Tuning a three-helix minibinder against a heme NO-binding domain

The target is a bacterial heme NO-binding domain-containing protein. Its binding site is built mostly from helices, with contributions from strands and loops, and mixes nonpolar and charged side chains.

Target sequence: MHGIIHTELQRYVETKHGPDAWEAVLQEAGLNAKIYMAISTYPDKEILAIVTAASRLTHIPTEYILEDFGEFIVPSLMHMYQVRIDPAWKTMELLLHTEGTIHKTVRLKKPGAQPPRLKFEKTGPTTLRLLYTSSRKMSAVAKGIIRGVANYYGELVTIQEHKQADGCSEMNIMIWR

The starting binder, 63 residues long: QKKMSPQTRALFFFQALFAELVGGGDDEESDELFEELLRMIKNEDSDEEEVLDAAYRLYKRFQ

Folding the sequences together gives this model.
């Protein structure tokens, strides 16, 4: 996992729980004195251990920490990489256009390739479905990213996740103002 | 050479973010592609076709 995710997680932990919280979380995770560099890469197990440790110390389920972190990281990384969302769009338009970019990428490089394991589908005037498969056990971050986009547009979202028997996950997303 | 609109940069940014955080693959090459893509997105002079190629290489993490 890219080290920018770890440095952002440190900022998140310090913002939510104070400047001393990061050291306590690392010690609980068995990563005492570890220093993360934004330009480096690290095994996924380290980020997962940190989130598990934060969950133990705070009594907040890991799923909720990951969702809240995903929500936090959206404005933070958008600022860092000078990304601006189109003010003429709303949450639905941005998510559907992100889907269109994924499809364009696949079709240009490999026309016969399998569809992506992450797909947004419009299911109604204010509803979307996200279909995905992930081995990282970080699917709650996807909920957080969606909430982060909605926050930017001043919209509210309700997200219901359903795990399917074939190993795919489905999120039903309702957007309102 | 074709420069990206601010809208196109935002879409590639969210594609990259979903790929890194939700996609599979725990390998250094994929994480290096993520950094490369974000660096190109930040650069106003980046060519859209080069960014699309980098995004395609990163997208393989979903397969």
């Amino acid at each position: 996992m890219h080290g920018i995710i770890h440095t952002e997680l440190q900022r998140y932990v310090e913002t939510k729980h104070g400047p001393d919280a990061w050291e306590a979380v690392l010690q609980e995770a068995g990563l005492n004195a570890k220093i993360y560099m934004a330009i480096s890469t690290y095994p996924d197990k380290e980020i997962l251990a940190i989130v598990t440790a934060a969950s133990r110390l705070t009594h907040i389920p890991t799923e909720y920490i990951l969702e809240d972190f995903g929500e936090f990281i959206v404005p933070s990384l958008m600022h860092m990489y000078q990304v601006r969302i189109d003010p003429a769009w709303k949450t639905m338009e941005l998510l559907l256009h992100t889907e269109g970019t994924i499809h364009k990428t696949v079709r240009l490089k490999k026309p016969g390739a399998q569809p992506p394991r992450l797909k947004f589908e419009k299911t109604g005037p204010t509803t979307l479905r996200l279909l995905y498969t992930s081995s990282r056990k970080m699917s709650a971050v996807a909920k957080g990213i969606i909430r982060g986009v909605a926050n930017y547009y001043g919209e509210l979202v309700t997200i219901q996740e359903h795990k399917q028997a074939d190993g795919c996950s489905e999120m039903n997303i309702m957007i309102w103002r | 050479q074709k420069k990206m609109s601010p809208q196109t940069r935002a879409l590639f940014f969210f594609q990259a973010l979903f790929a890194e955080l939700v996609g599979g693959g725990d390998d250094e090459e994929s994480d290096e592609l993520f950094e490369e893509l974000l660096r190109m997105i930040k650069n106003e002079d980046s060519d859209e076709e080069e960014v699309l190629d980098a995004a395609y290489r990163l997208y393989k993490r979903f397969q």

All structures and effects on binding here are computed estimates, and none has been tested in an experiment. Each step mutates the binder and compares it with the parent, the best design up to that point.

Step 1. What does Q15Y/D53H do to target engagement? Result: probably no change, so the parent stays. In the binder's first helix, Gln15 touches target Ile102, and tyrosine extends that contact to Thr98 and Leu118. In the third helix, histidine gives up Asp53's salt bridge to target Lys109. The gain and loss may cancel, or neither may matter much.

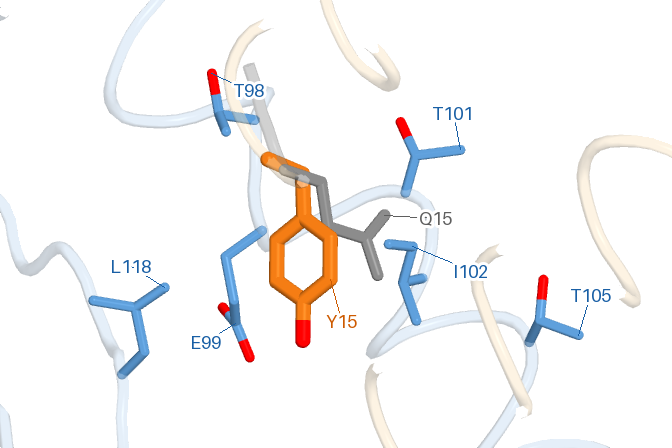
Q15Y near target Thr98, Ile102 and Leu118, with the old side chain gray, the new one orange and target residues blue. In every panel, a dashed line is a polar contact in that particular model; a bond that most other predictions lack is treated as absent in the text.

Step 2. Is L11M/V22T/L38F helpful, harmful or neutral? Result: predicted to hurt badly. Binder Leu11 lies against target Trp89, His97, Thr98 and Thr101, whereas methionine reaches only His97. Replacing binder Val22 with threonine loses target Leu118 and Tyr132, while position 38, in the second helix, keeps target Tyr81. A hydroxyl in valine's largely nonpolar pocket is a plausible cost, though it is not tested alone.

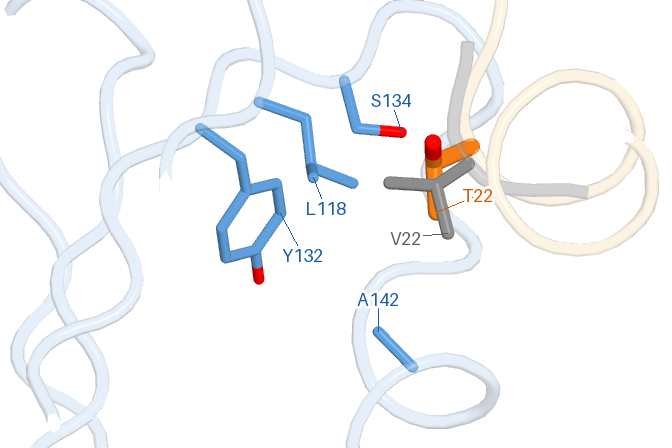
V22T among target Leu118, Tyr132, Ser134 and Ala142.

Step 3. Would L21M/D31S/K42N help or hurt the interaction? Result: hurt, in the model. Binder Met21 keeps leucine's contacts with target Ile5 and Val141 and adds Phe69 and Ile73. In the second helix, Ser31 trades aspartate's hydrogen bond to the backbone of target Met1 for bonds to His2 and Thr41. Binder Asn42, shorter than lysine, loses target Gln82. The contacts offer no clear culprit.

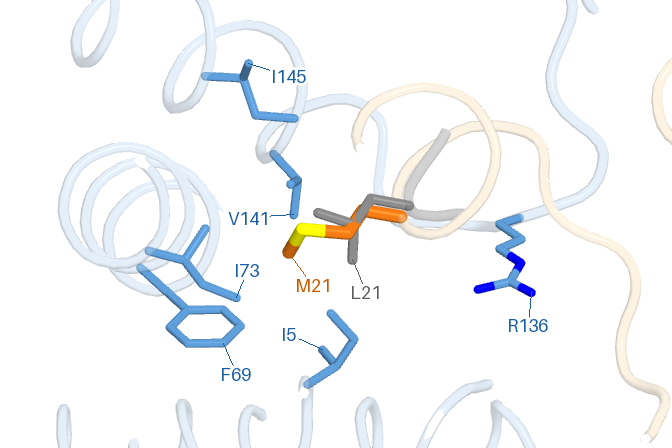
L21M beside target Ile5, Phe69, Ile73 and Val141.

Step 4. How would a binder carrying Q7I/K42N fare? Result: likely worse than the parent. Early in the first helix, isoleucine still touches target Asp86 and Trp89 but cannot make Gln7's hydrogen bond to Asp86. Binder Asn42 again falls short of target Gln82. K42N has now appeared in two setbacks, which casts suspicion on it without isolating it.

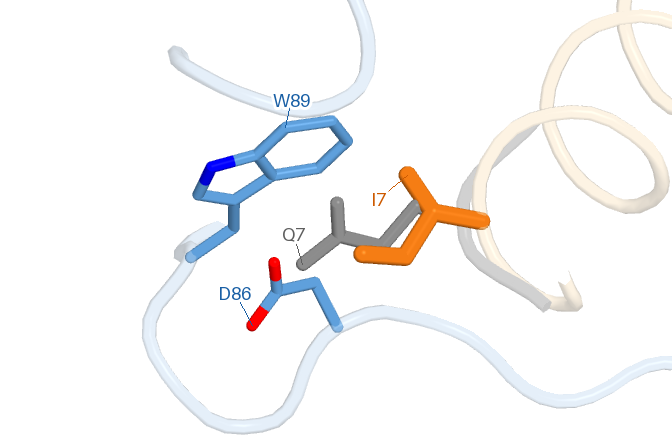
Q7I next to target Asp86 and Trp89.

Step 5. What follows for engagement from L38G/L52F/F62L? Result: probably weaker engagement. Glycine removes the Leu38 side chain that rested on target Tyr81, and it generally destabilizes helices. In the third helix, Phe52 touches target Thr105 just as leucine did. Binder Leu62 only grazes target Arg117, losing phenylalanine's backbone hydrogen bond there and its contact with Leu118. Thinner packing at both 38 and 62 could explain the decline.

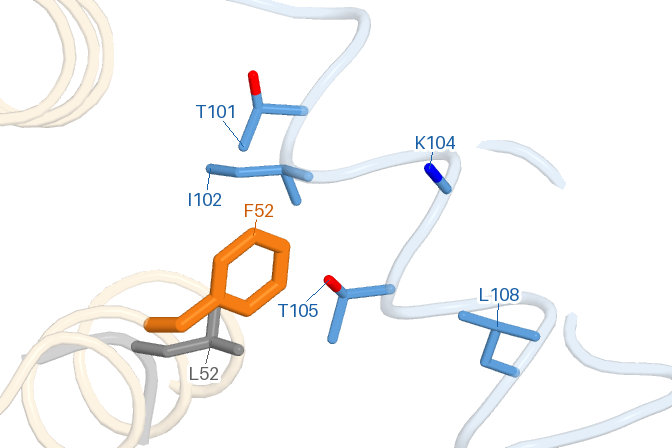
L52F near target Thr101, Lys104, Thr105 and Leu108.

Step 6. Does L11V/E20Y help, hurt or leave things unchanged? Result: it is predicted to help, and this design becomes the parent. Binder Val11 keeps target Trp89, His97 and Thr101 while releasing Thr98. Binder Tyr20 preserves glutamate's hydrogen bonds to target His2 and Arg136 and adds packing against both. An aromatic ring suits those flat side-chain groups, but the two mutations share the credit.

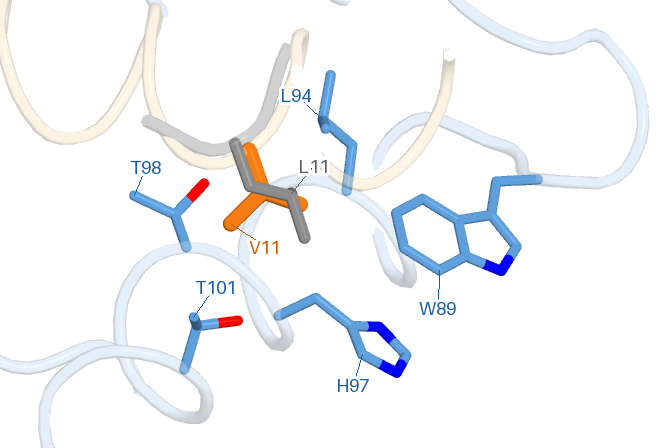
L11V among target Trp89, His97, Thr98 and Thr101.

Step 7. Would the interaction gain or suffer from R9I/L17A? Result: it is expected to suffer greatly. In the parent's first helix, Arg9 hydrogen-bonds to the backbone of target Gln82, and Leu17 brushes target Leu77 and Ile145. The mutant cannot be placed reliably on the target, so its contacts are unknown. Either mutation could be responsible, perhaps through the binder's own fold.

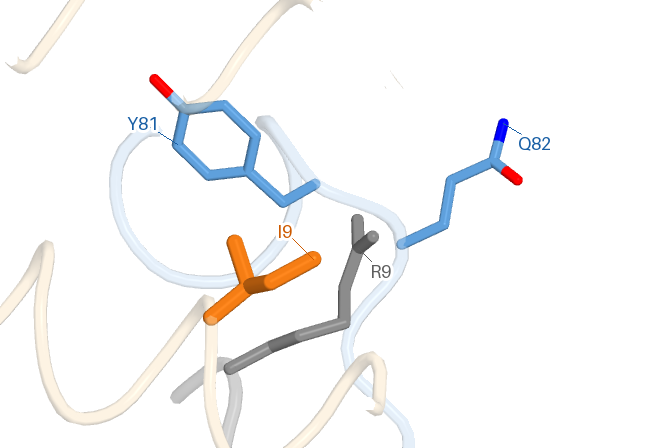
R9I with target Tyr81 and Gln82.

Step 8. How would Q7P/Q15M compare with the parent? Result: likely on par, so it is not adopted. Binder Pro7 keeps glutamine's contacts with target Asp86 and Trp89, and proline is often tolerated near the start of a helix. Binder Met15 retains target Ile102 but drops Thr98. Neither glutamine appears essential.

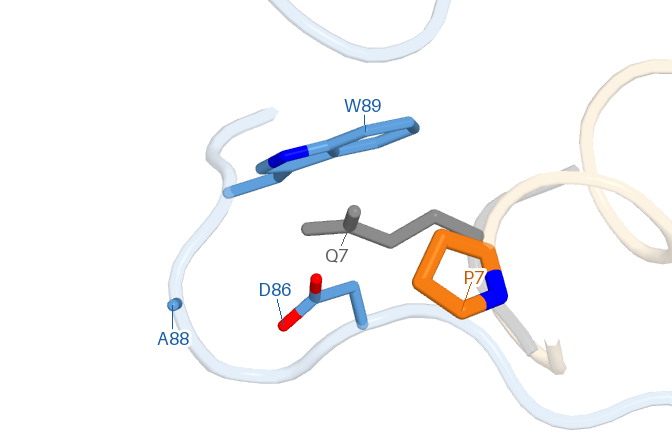
Q7P beside target Asp86, Ala88 and Trp89.

Step 9. What is the consequence of Q15E/K42M for engagement? Result: probably much weaker engagement. Binder Glu15 gains hydrogen bonds to target Ile102 and His103, but also comes against the acidic Glu99. Binder Met42 loses target Gln82. Elsewhere, the binder's Phe13, Leu21 and Val22 each lose a nonpolar contact. Since uncharged replacements at 15 were tolerated, a partly buried negative charge is a reasonable suspect, alongside the loss of Lys42.

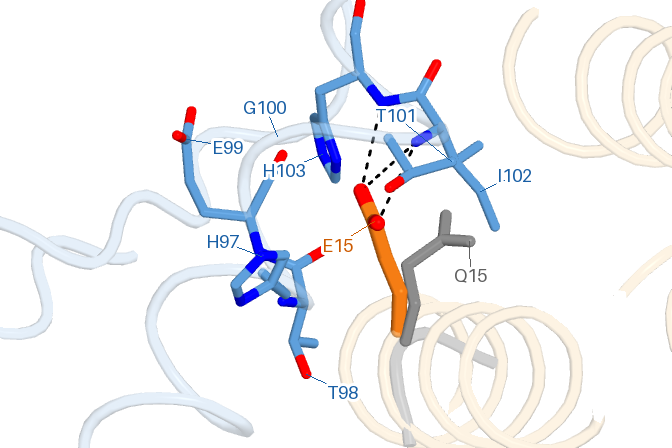
Q15E near target Thr98, Glu99, Ile102 and His103.

Step 10. Is Q7G/D31E/D53N a help, a hindrance or neutral? Result: a predicted hindrance. Binder Gly7 leaves only faint contact with target Asp86 and Trp89. Binder Glu31 keeps aspartate's salt bridge to target Arg136, but its longer side chain approaches target Asp44, a like charge. Binder Asn53 reduces the salt bridge with target Lys109 to a hydrogen bond. Each could contribute.

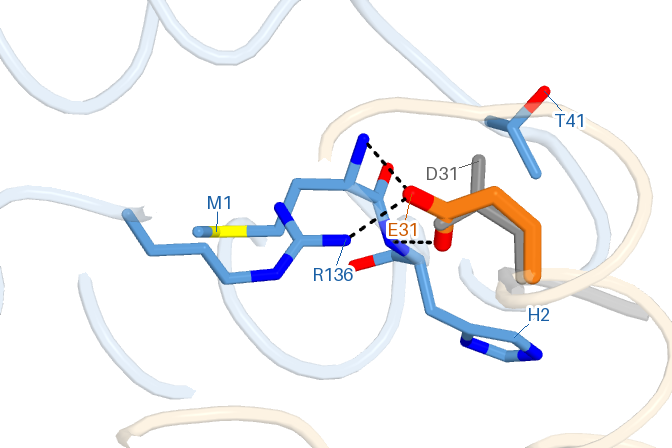
D31E with target Met1, His2, Thr41 and Arg136.

Step 11. Would A19V/E35A/Y59I help or hurt? Result: help, by prediction, and all three mutations pass into the new parent. Binder Ala19 hardly reached the target, whereas valine meets target Ile102. In the third helix, Ile59 keeps tyrosine's contacts with target Ile102 and Pro116 and adds Thr105 and Val106. Binder Ala35 still touches target His2. The branched side chains at 19 and 59 plausibly fit this nonpolar patch together.

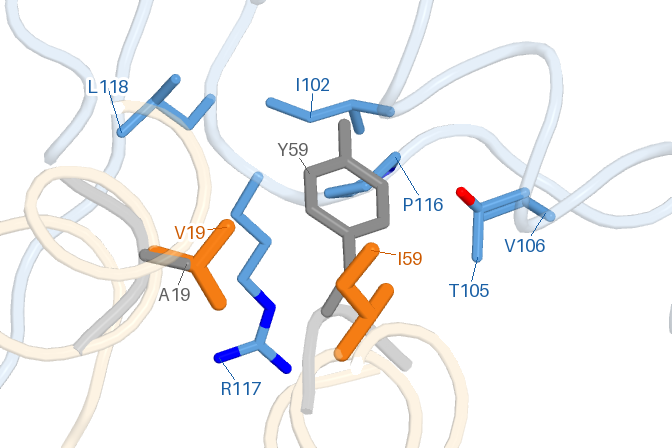
Y59I and A19V around target Ile102, Thr105, Val106 and Pro116.

Step 12. Where would Q15M/Y56F/F62M stand against the parent? Result: likely level, and the parent is kept. Binder Met15 touches target Ile102 as glutamine does. In the third helix, Phe56 keeps target Thr105 and Lys109 while exchanging Val106 for Lys110, so tyrosine's hydroxyl seems dispensable. Binder position 62 has little target contact with either side chain.

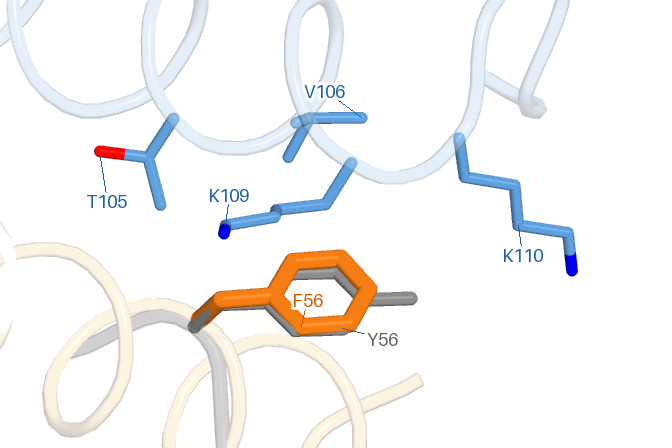
Y56F beside target Thr105, Val106, Lys109 and Lys110.

Step 13. How does engagement respond to V19L/G25P? Result: it probably weakens. Leucine at binder position 19 touches target Pro116 instead of valine's partner, Ile102. In the loop after the first helix, Pro25 keeps glycine's backbone hydrogen bond to target Arg136. Leucine may fit less snugly, or proline may strain a loop that needs flexibility.

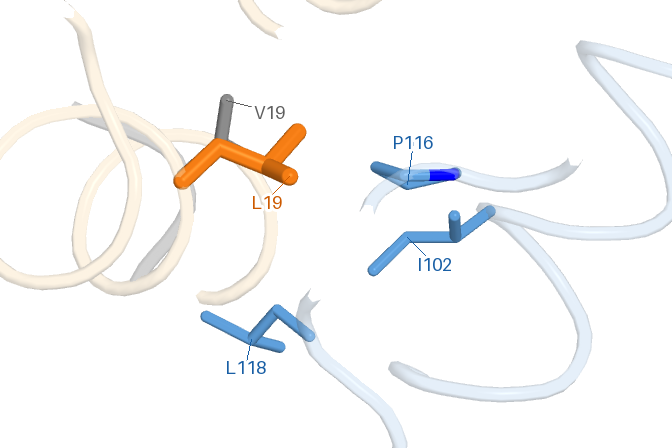
V19L near target Ile102, Pro116 and Leu118.

Step 14. Does L21F/V22L/Y56F rate as helpful, harmful or neutral? Result: neutral in the model, and it is set aside. Binder Phe21 adds target Ile73, Met138 and Ile145 to leucine's contacts, Leu22 adds target Ser139, and Phe56 adds target Lys110. Meanwhile, binder Phe18 loses target Leu118. There seems to be room for larger nonpolar groups, but no net reward.

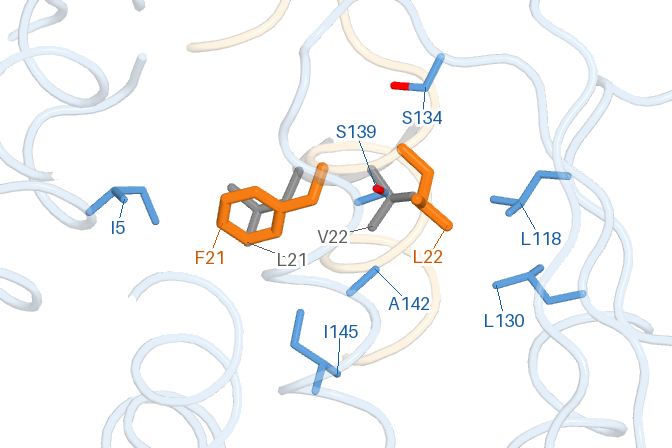
L21F and V22L among target Ile5, Leu118, Ser139, Ala142 and Ile145.

Step 15. Would P6D/V22L strengthen or weaken the interaction? Result: neither is predicted, so the parent stands. Binder Pro6 only skims target Arg84, while aspartate forms a salt bridge with it. Binder Leu22 again keeps valine's contacts and adds target Ser139. Binder Arg9 loses its hydrogen bond to target Gln82, and Phe13 and Phe14 lose some packing, perhaps offsetting the gains.

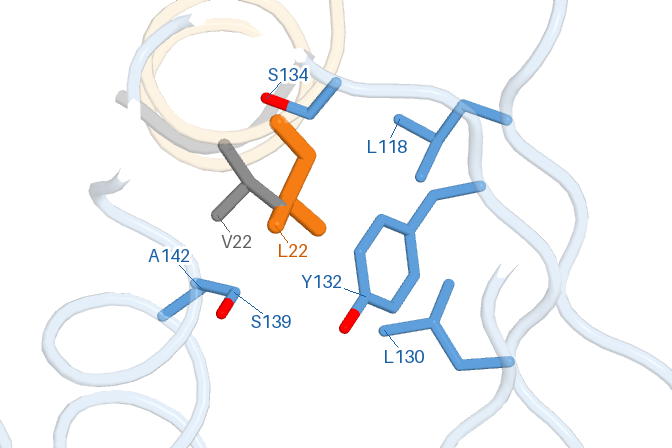
V22L among target Leu118, Tyr132, Ser139 and Ala142.

Step 16. How would the binder do with F14Y/D53H/I59A? Result: likely worse than the parent. Binder Phe14 sits among target Val74, Met78, Ile85, Leu94, Ile145 and Val149. Tyrosine loses Met78 and brings a hydroxyl into this oily pocket. Binder Ala59 gives up nearly all of isoleucine's packing, and His53 breaks the salt bridge to target Lys109. D53H was tolerated in step 1, which points toward the other two mutations.

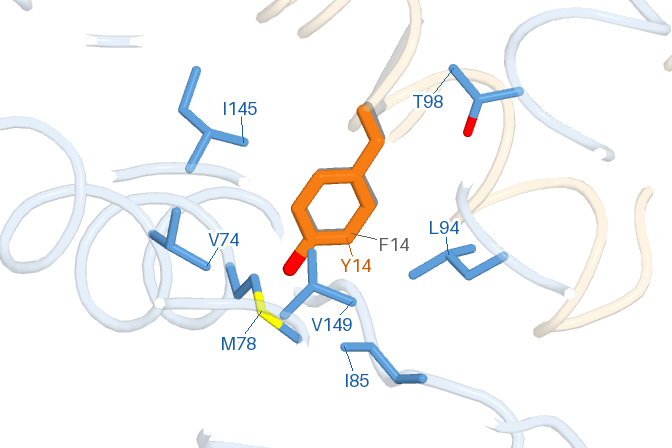
F14Y among target Val74, Met78, Ile85, Leu94, Ile145 and Val149.

Step 17. What effect does L21F/L52V/Y56F have on engagement? Result: probably none, and the parent remains. Binder Phe21 again reaches target Ile73 and Ile145, and Phe56 reaches target Lys110. The smaller Val52 keeps target Lys109 but loses Thr105. As in step 14, binder Phe18 loses target Leu118, suggesting that added bulk redistributes the packing.

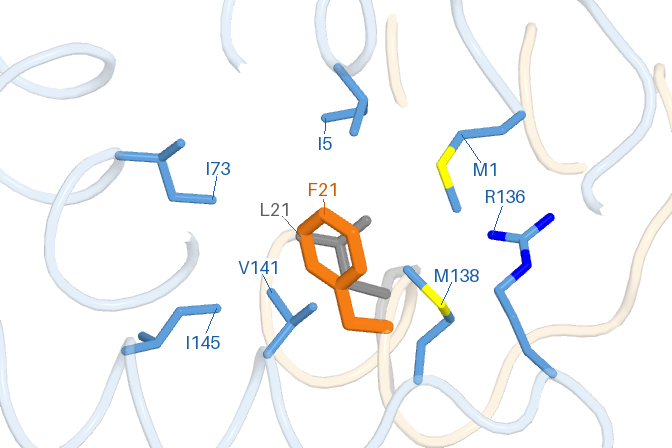
L21F near target Ile5, Ile73, Val141 and Ile145.

Step 18. Is V11A/A35G/I59L beneficial, damaging or neutral? Result: predicted to be neutral, so it is not carried forward. Binder Ala11 retains only target Thr101, Gly35 all but loses target His2, and Leu59 keeps isoleucine's contacts except target Val106. Evidently the model tolerates less packing at 11 and 35, while leucine can stand in at 59.

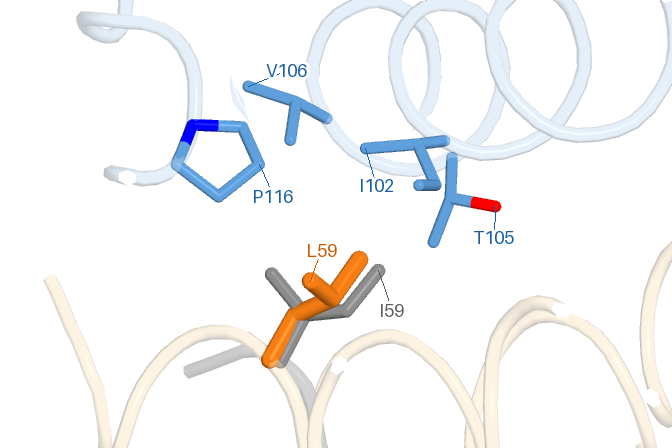
I59L beside target Ile102, Thr105, Val106 and Pro116.

The best design overall comes from step 11 and carries L11V/A19V/E20Y/E35A/Y59I. It is predicted to bind better than the starting design, with a confidently modeled interface.

Final sequence: QKKMSPQTRAVFFFQALFVYLVGGGDDEESDELFAELLRMIKNEDSDEEEVLDAAYRLIKRFQ

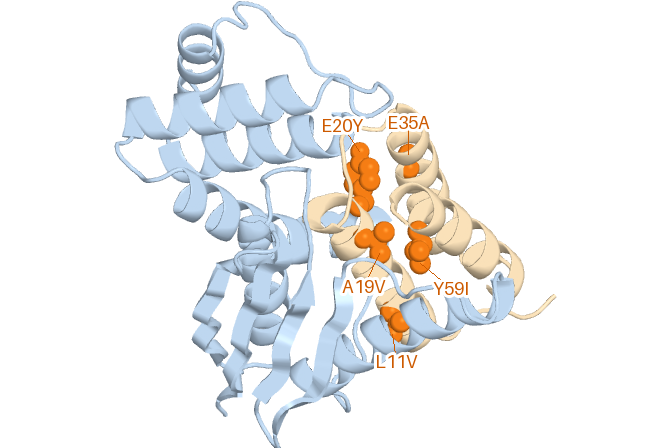
The final complex, with the target pale blue, the binder pale orange and side chains that differ from the start as orange spheres.

What does this target want? The predictions favor a nonpolar first helix. Binder Phe13, Phe14 and Phe18 supply much of its packing, with Phe14 near target Met78 and Leu94 and Phe18 near target Phe120 and Ile145. Of these, only Phe14 was mutated. Binder positions 21 and 22 suit leucine and valine, and accept phenylalanine and leucine, respectively, without gain. The patch around target Ile102 favors valine at binder position 19 and isoleucine or leucine at 59. Tyr20 against target Arg136, paired with Val11, is also favored.

Around the edge, the predictions support keeping binder Asp31 near target Arg136 and Lys42 near target Tyr81 and Gln82. They argue against hydroxyls at binder positions 14 and 22, a negative charge at 15, proline at 25, stripping the side chains at 38 or 59, and combining R9I with L17A. Every mutation was tried alongside others, so these preferences remain inferences, and extra contacts often bring no predicted gain.